An exposed leucine sits on a strand of an ACT domain-containing protein from a Nitrososphaerota archaeon, flanked by glutamines and close to a polar helix face. This is the site at which our antibody Fv is modelled. Every structure and binding effect described here is a computed prediction, and nothing has been measured.

The target sequence is: MRVKRRYLLTDNDNLANIKSLNLKNTRIVRNSFSKTIILKVNLDYIQEIKQQLSSHNIQILQVSGTLKSIKNKKN

The starting Fv is: VH: EVQLVESGGGLVQPGGSLRLSCAASGFTISNRFMHWVRQAPGKGLEWVAVVLAGYGIINYADSVKGRFTISADTSKNTAYLQMNSLRAEDTAVYYCSRYGGGGFRNLKYWGQGTLVTVSS VL: DIQMTQSPSSLSASVGDRVTITCRASQDIDYDLAWYQQKPGKAPKLLIYSATSLQSGVPSRFSGSRSGTDFTLTISSLQPEDFATYYCQQSDEYTNISTFGQGTKVEIK

In silico complex, binder last:
């Protein structure tokens, strides 16, 4: 069975800040439309990741099963 | 300190229109989900609408689709609910609300509410 | 659409009682459930987020649990200030559409 993943669009644009969290089972994905960071997260760890992001005041703006469904900021 | 202040409620006849405002302070509404939740007298909470300010992501409860329009003006740090074709069942206290942070979809911050009465 | 069935509609209890309130989701919602307290004339107050996490400033006598699609709010020892109406809420993390349970009024016996 394949591991289920989610893409999380964050409001954070500081790559070093995200790397400092040492998020497990997570990949940083380039956002081709902005500097805001997208995370590819193993679904089994999503609650733990949400807690880590929350404790560092990083917002999740969008959640998607696919990268192409992530919508860009208007204008 | 995060604060949300609703205004614009009042008495309106069926078929009429009203615009509610939610003035935010202590944060900027850009990149924040702003919600409207209503409560009819003596009844439970009913979610109404959401907007992600700056992204144009909007959703409505089925009971208000086509009649209500949620919007956000980031330059005024204010969210709005335009209510058209009002019905008696739209009578409620209308709260605006915001998520608490991170990736959690819980409504931590609430305004005091504004009363809308739809009556002949 | 996800339905949230909250029970009971009301209950009577004494100070010191253990109180449990249940919400059942019509489909799997993972941990995307919150509990709120509302007193007459006031806005709701968040108690529990992510089904089991206690909101900052909320007394530790409040707790939340999940078993499949069944969610429970527990007050371990009811206090006078806990007489209020309680709501569960599901939020869809993709659409941000929400559904509240119909509420449970906790009254003094």
């Amino acid at each position: 069975m394949r591991v289920k993943r989610r893409y999380l669009l964050t409001d954070n644009d500081n790559l070093a800040n995200i790397k400092s969290l040492n998020l497990k089972n997570t990949r940083i994905v380039r956002n081709s439309f902005s500097k805001t960071i997208i995370l590819k997260v193993n679904l089994d760890y999503i609650q733990e990741i949400k807690q880590q992001l929350s404790s560092h005041n990083i917002q999740i703006l969008q959640v998607s099963g696919t990268l192409k469904s992530i919508k860009n900021k208007k204008n | 300190e995060v604060q949300l202040v609703e205004s614009g409620g009042g008495l309106v006849q069926p078929g009429g229109s009203l615009r509610l405002s939610c003035a935010a302070s202590g944060f900027t509404i850009s990149n924040r989900f702003m919600h409207w939740v209503r409560q009819a007298p003596g009844k439970g909470l009913e979610w109404v609408a959401v907007v992600l300010a700056g992204y144009g992501i909007i959703n409505y409860a089925d009971s208000v689709k086509g009649r209500f329009t949620i919007s956000a003006d980031t330059s005024k740090n204010t969210a709005y609910l335009q209510m058209n074709s009002l019905r008696a069942e739209d009578t409620a206290v209308y709260y605006c609300s915001r998520y608490g942070g991170g990736g959690f979809r819980n409504l931590k911050y609430w305004g005091q509410g504004t009363l809308v009465t739809v009556s002949s | 659409d996800i339905q949230m069935t909250q029970s009971p509609s009301s209950l009577s209890a004494s100070v010191g009682d253990r109180v449990t309130i249940t919400c059942r989701a019509s489909q799997d919602i993972d941990y995307d459930l919150a509990w709120y307290q509302q007193k007459p004339g006031k806005a709701p107050k968040l108690l529990i987020y992510s089904a089991t996490s206690l909101q900052s400033g909320v007394p530790s006598r409040f707790s939340g649990s999940r078993s499949g699609t069944d969610f429970t709010l527990t007050i371990s020892s009811l206090q006078p200030e806990d007489f209020a109406t309680y709501y569960c809420q599901q939020s869809d993390e993709y659409t941000n559409i929400s559904t509240f349970g119909q509420g449970t009024k906790v009254e003094i016996k």

Numbering runs sequentially along each chain. Antibody residues carry the label VH or VL, and unlabelled residues belong to the target.

That leucine is L61, and at the start VH N31, F33, L52 and Y55 gather around it. CDR-H3 lies across the helix bearing K50, Q51 and S54 and the loop leading to L61. VL D32 and VL E93 form salt bridges with K50, while VL Y94 reaches R6. Each round alters the template, the best design so far, and is judged against it.

Round 1 tries VH G101Y/G102Y, which ranks far worse. In the template these CDR-H3 glycines only graze the target near S54 and Q59. The variant has no reliable pose, so we can only infer a cause: the loop may lack room for aromatic rings, or need the backbone freedom of glycine.

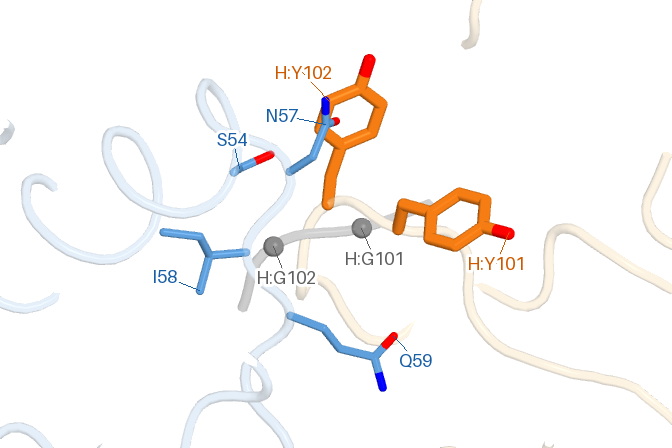
VH G101Y/G102Y beside S54, N57, I58 and Q59, with old side chains in gray, new ones in orange and target residues in blue. Here and below, any dashes link polar atoms that lie close in one sampled model; some don't hold up in repeat predictions, and the text doesn't count them.

In round 2, VH R32L/G102Y gives a large predicted loss. Leucine cannot reproduce the salt bridge from VH R32, in CDR-H1, to D11, and tyrosine again replaces a glycine close to I58–I60. No dependable complex emerges, and either change could be responsible.

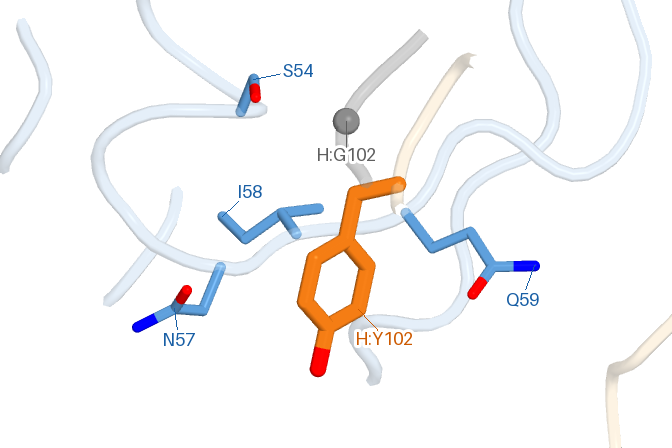
VH G102Y with S54, N57, I58 and Q59.

Round 3, VH G56F/I57M/R105K, yields a poorer predicted binder. In the template's CDR-H2, VH G56 skims K74 and VH I57 rests against Q62, while in CDR-H3 VH R105 hydrogen-bonds to the I60 backbone. Lysine keeps the charge but has less reach and no guanidinium group. That may matter, though the new contacts are uncertain.

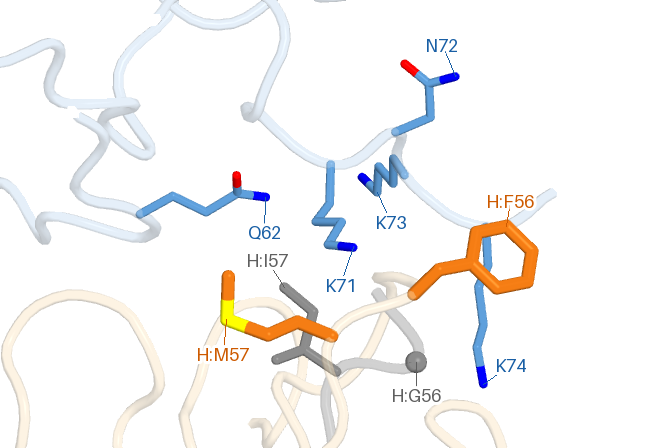
VH G56F/I57M with Q62 and K71–K74.

With VH Y55Q/G102N/F104V in round 4, predicted affinity falls sharply. VH Y55 had lain against L9, L61, N72 and K73, and VH F104 against the helix at K50, Q51 and S54. Smaller side chains probably cover these surfaces less well, but the pose is unresolved and VH G102 has changed too.

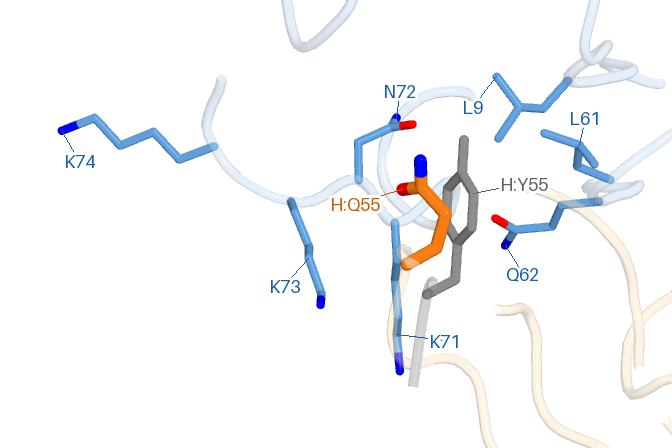
VH Y55Q with L9, L61, Q62 and K71–K74.

Round 5 combines VH G54V/G102R with VL Y94F and is predicted to be very damaging. VH G54 had a backbone hydrogen bond to K74, and VL Y94, in CDR-L3, hydrogen-bonded to R6. Phenylalanine lacks the hydroxyl, and both glycine replacements add bulk. Without a trustworthy structure, these effects cannot be separated.

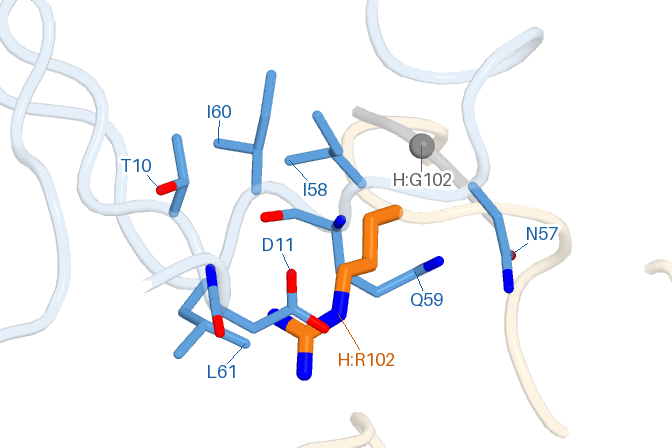
VH G102R, laid onto the template's pose, with T10, D11 and N57–L61.

VH N31Q/L52Y/G54D, in round 6, is predicted to be tolerated, ranking about level with the template. VH Q31 trades contact with L61 for a backbone hydrogen bond to Q59, and VH Y52 stays against L61 while also hydrogen-bonding to Q59. VH D54 loses the bond to K74. Elsewhere, VH Y55 shifts from L9 and N72 toward D11 and T36, VH I57 leaves Q62, and VL E93 gains a backbone bond to V63. Gains and losses seem to cancel, and the template stays.

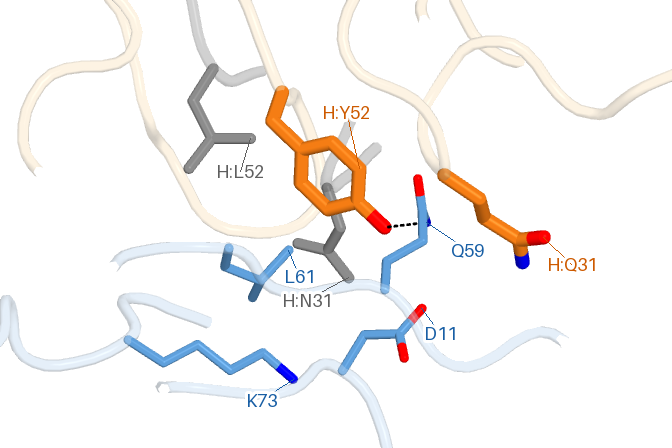
VH N31Q/L52Y with D11, Q59, L61 and K73.

Round 7 pairs VH R105Q with VL E93D, and the design ranks much worse. Glutamine removes the charge from the residue that bonded to the I60 backbone. Aspartate keeps the charge of VL E93 but is a carbon shorter, which could compromise its reach to K50 and V63. The model offers no firm placement to check this.

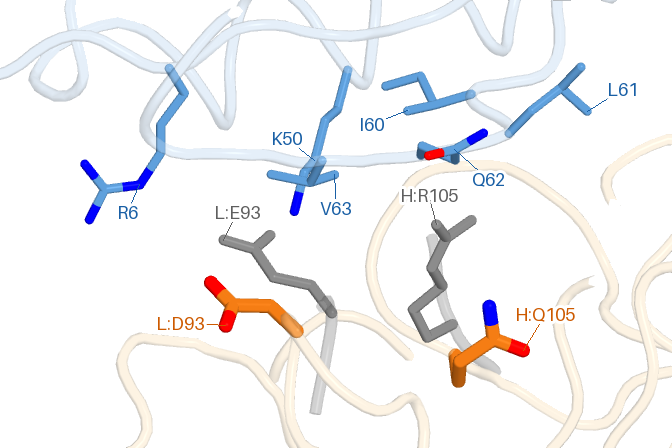
VH R105Q and VL E93D, laid onto the template's pose, with R6, K50 and I60–V63.

For round 8, VH G102A with VL Y94E makes a far poorer predicted binder, with no convincing pose. Glutamate might seem a natural partner for R6, but it gives up the ring that lay against R6, V63 and S64. Alanine adds just a methyl group, although even that may be too much where CDR-H3 approaches the target.

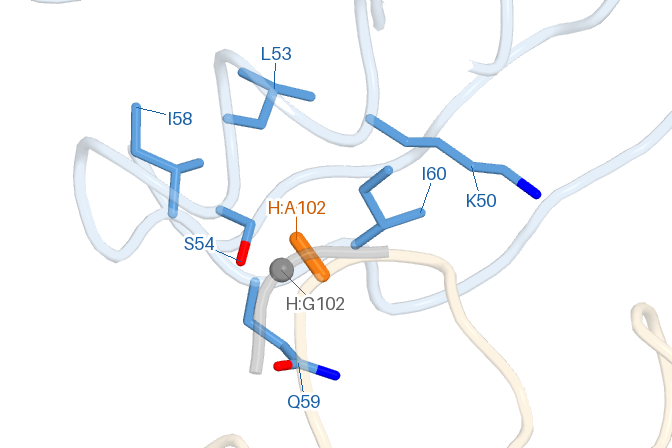
VH G102A with K50, L53, S54 and I58–I60.

In round 9, VH G54K/Y55N with VL Y31N brings a steep predicted loss. VL Y31, in CDR-L1, had no stable target contact. The CDR-H2 changes remove a ring from L61 and put a positive charge near K73 and K74. Both are plausible liabilities, but the binding geometry remains undetermined.

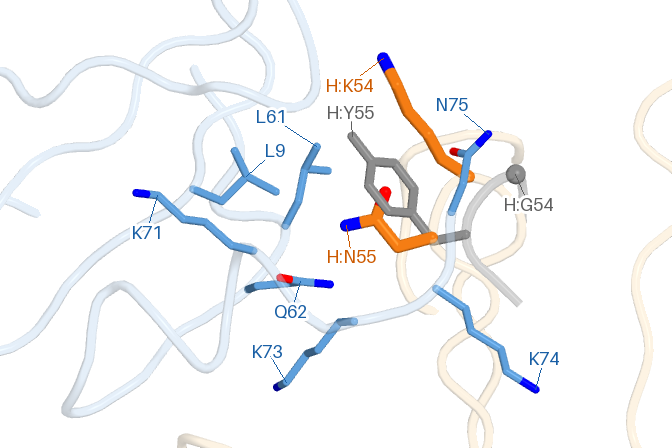
VH G54K/Y55N with L9, L61, Q62, K71 and K73–N75.

Round 10 tests VH Y55V/G102S, and predicted affinity drops a long way. Valine is hydrophobic but probably too short to span L61 and K73 as tyrosine did. The complex is again unresolved. Every replacement of VH G102 so far accompanies a large loss, although always alongside other changes.

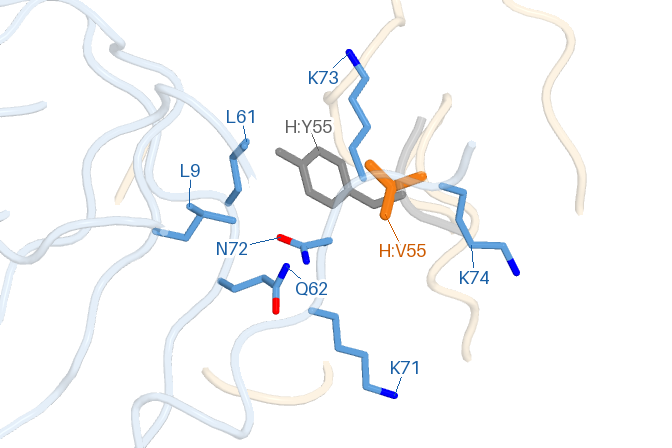
VH Y55V, laid onto the template's pose, with L9, L61, Q62 and K71–K74.

VH G56S/F104E, in round 11, ranks far below the template. Serine replaces a glycine that hardly met K74, and glutamate replaces the ring on the helix. No credible pose results. One reading is that this patch, although polar, suits a flat surface against the carbon chains of K50 and Q51 more than another acid.

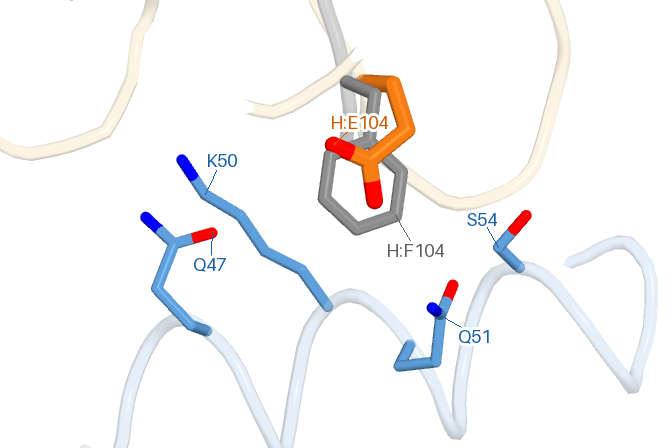
VH F104E, laid onto the template's pose, with Q47, K50, Q51 and S54.

Round 12 makes VH N31M and VL Y49E, which together are predicted to be highly damaging. VH N31 touched L61, while the framework residue VL Y49 only brushed Q51. These modest contacts do not explain so large a loss, and the variant cannot be placed reliably.

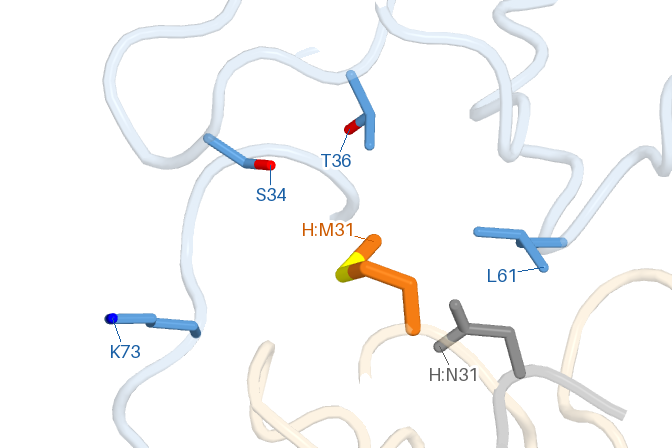
VH N31M with S34, T36, L61 and K73.

In round 13, VH N31S/Y55K with VL Y94F is a much poorer predicted binder. Serine shortens a neighbour of L61, lysine replaces a ring beside the positively charged K73, and phenylalanine removes the hydroxyl available to R6. With the pose uncertain, no single change can be blamed.

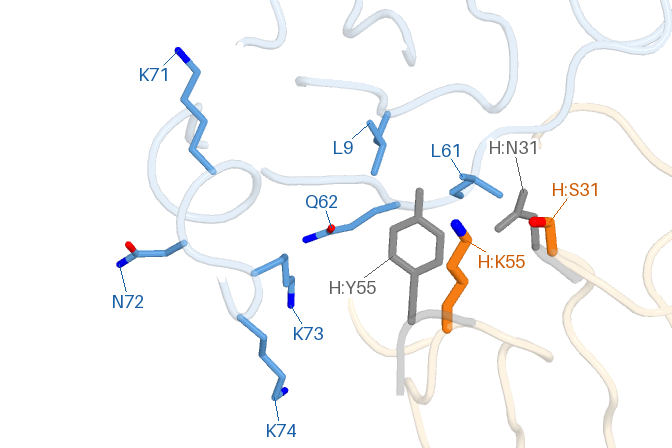
VH N31S/Y55K with L9, L61, Q62 and K71–K74.

Round 14 joins VH R105M to VL S50Y, and predicted affinity falls heavily. Methionine's side chain cannot donate a hydrogen bond to the I60 backbone. In CDR-L2, tyrosine is probably too long to bond to Q47 as serine did. Both arguments rest on the template, since the variant has no settled pose.

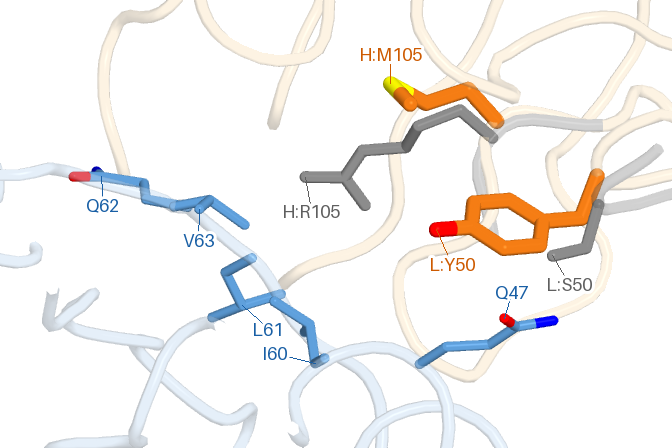
VH R105M and VL S50Y with Q47 and I60–V63.

Round 15 introduces VH L52F with VL D30E, and the design ranks better. VH F52 keeps contact with L61 and extends it to Q59. VL D30 only grazed Q47, whereas the longer glutamate forms a salt bridge with R6. Meanwhile, VH R32 gains a hydrogen bond to N57, and VH Y55 moves from L9 to D11, bonding to its backbone. The VH N31 contact with L61 and the VH G54 bond to K74 disappear. Wider coverage and the new charge pair could both contribute, and both changes enter the template.

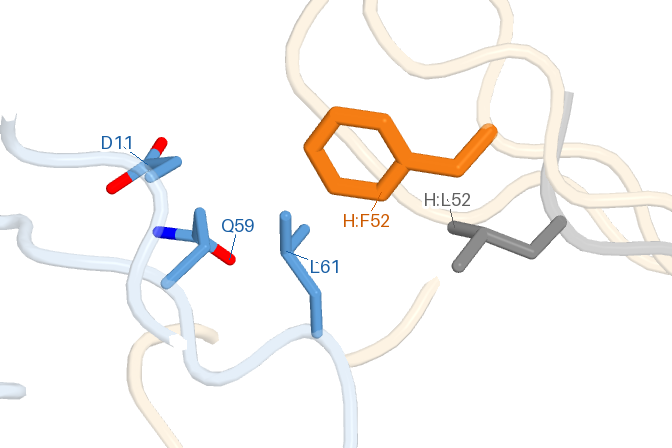
VH L52F with D11, Q59 and L61.

On this new template, round 16 tries VH R32K/Y55W/G56L, a predicted loss. VH K32 loses the hydrogen bond to N57 and scarcely reaches Q59. VH W55 still covers T36 and L61 but loses D11, suggesting that a larger ring does not make up for the tyrosine hydroxyl. VH L56, like the glycine, only skims N75. Farther away, VL D32 loses its salt bridge with K50, and VL Y94 leaves S64.

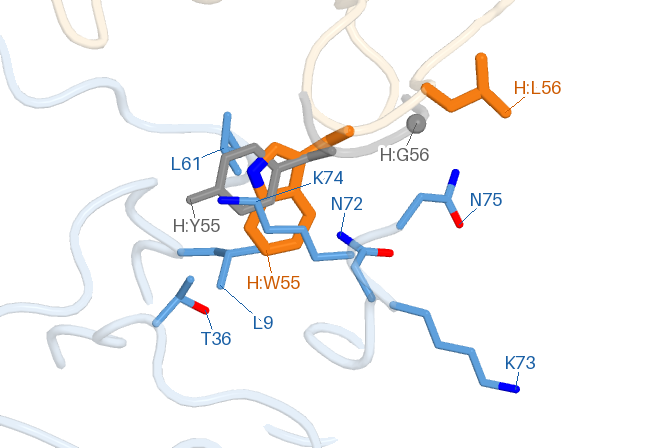
VH Y55W/G56L with L9, T36, L61 and N72–N75.

Round 17 applies VH N31S/G101N with VL E93Y and gives a far better predicted binder. VL Y93 gives up the salt bridge to K50 but lies against K50, I60 and V63, keeping the backbone bond to V63. The ring plausibly buries more nonpolar surface than glutamate could. VH S31 gains a backbone hydrogen bond to Q59, while VH N101 touches S54 and N57 only lightly.

Nearby, VH G103 forms a backbone bond with I58 and VL S50 regains its bond to Q47, while the bonds from VH R32 to N57 and from VL N96 to the L61 backbone are lost. All three changes are carried forward and share the credit. VH N31S also appeared in round 13, a reminder that a group's outcome says little about each member.

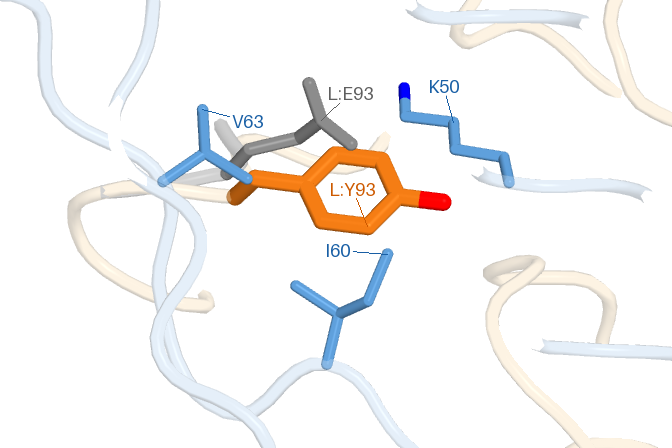
VL E93Y with K50, I60 and V63.

In round 18, VH F33M/G103I with VL Y31N ranks far worse than the updated template. The changes remove the VH F33 ring from L61 and the VL Y31 ring from Q47, which it now contacts. They also put a branched side chain where VH G103 bonds to the I58 backbone. Crowding is a reasonable guess, but there is no secure pose to confirm it.

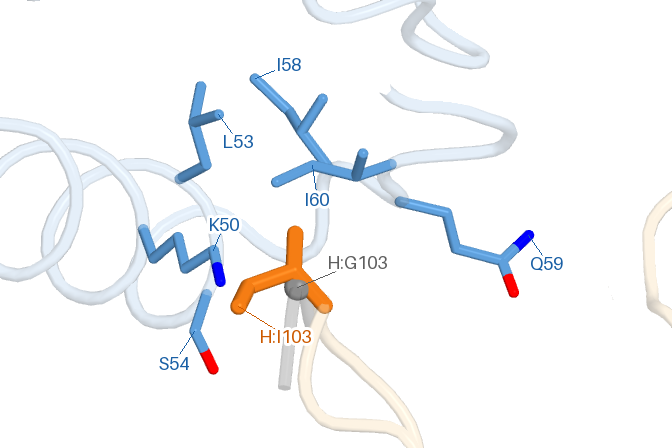
VH G103I with K50, L53, S54 and I58–I60.

The best design is that of round 17, carrying VH N31S/L52F/G101N and VL D30E/E93Y. It ranks far better than the start, and its interface is predicted with moderate confidence.

Its sequence is: VH: EVQLVESGGGLVQPGGSLRLSCAASGFTISSRFMHWVRQAPGKGLEWVAVVFAGYGIINYADSVKGRFTISADTSKNTAYLQMNSLRAEDTAVYYCSRYGNGGFRNLKYWGQGTLVTVSS VL: DIQMTQSPSSLSASVGDRVTITCRASQDIEYDLAWYQQKPGKAPKLLIYSATSLQSGVPSRFSGSRSGTDFTLTISSLQPEDFATYYCQQSDYYTNISTFGQGTKVEIK

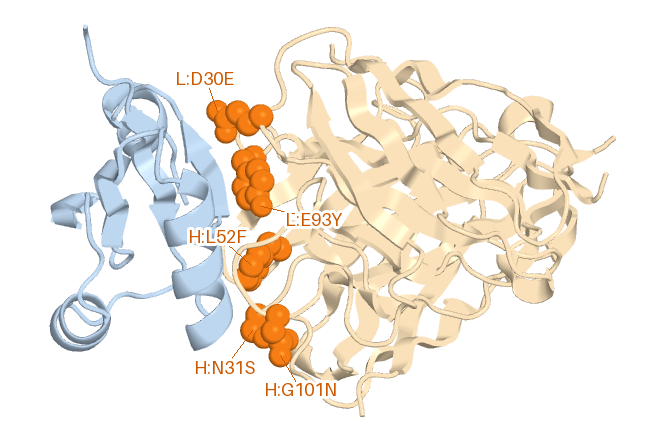
The whole final complex, with the target in pale blue, the binder in pale orange and side chains that differ from the start as orange spheres.

For this target, the predictions favor aromatic cover over L61, supplied by VH F33, F52 and Y55, with the tyrosine also bonding to the D11 backbone. They favor rings on both sides of K50: VH F104 along the helix and VL Y93 toward I60 and V63. VL Y94 continues the cover over Q62 and S64. Acids suit VL 30 and 32, opposite R6 and K50, and a small hydroxyl at VL 50 meets Q47. The loop from I58 to I60 takes hydrogen bonds from VH G103, S31 and R105.

The predictions argue against side chains at VH G102 and bulk at VH G103, against replacing VH Y55, F104, R105 or VL Y94, and against trading an interface ring for a small or charged residue. Because every change was made in combination, these preferences are inferences and are firmest where a pattern recurs.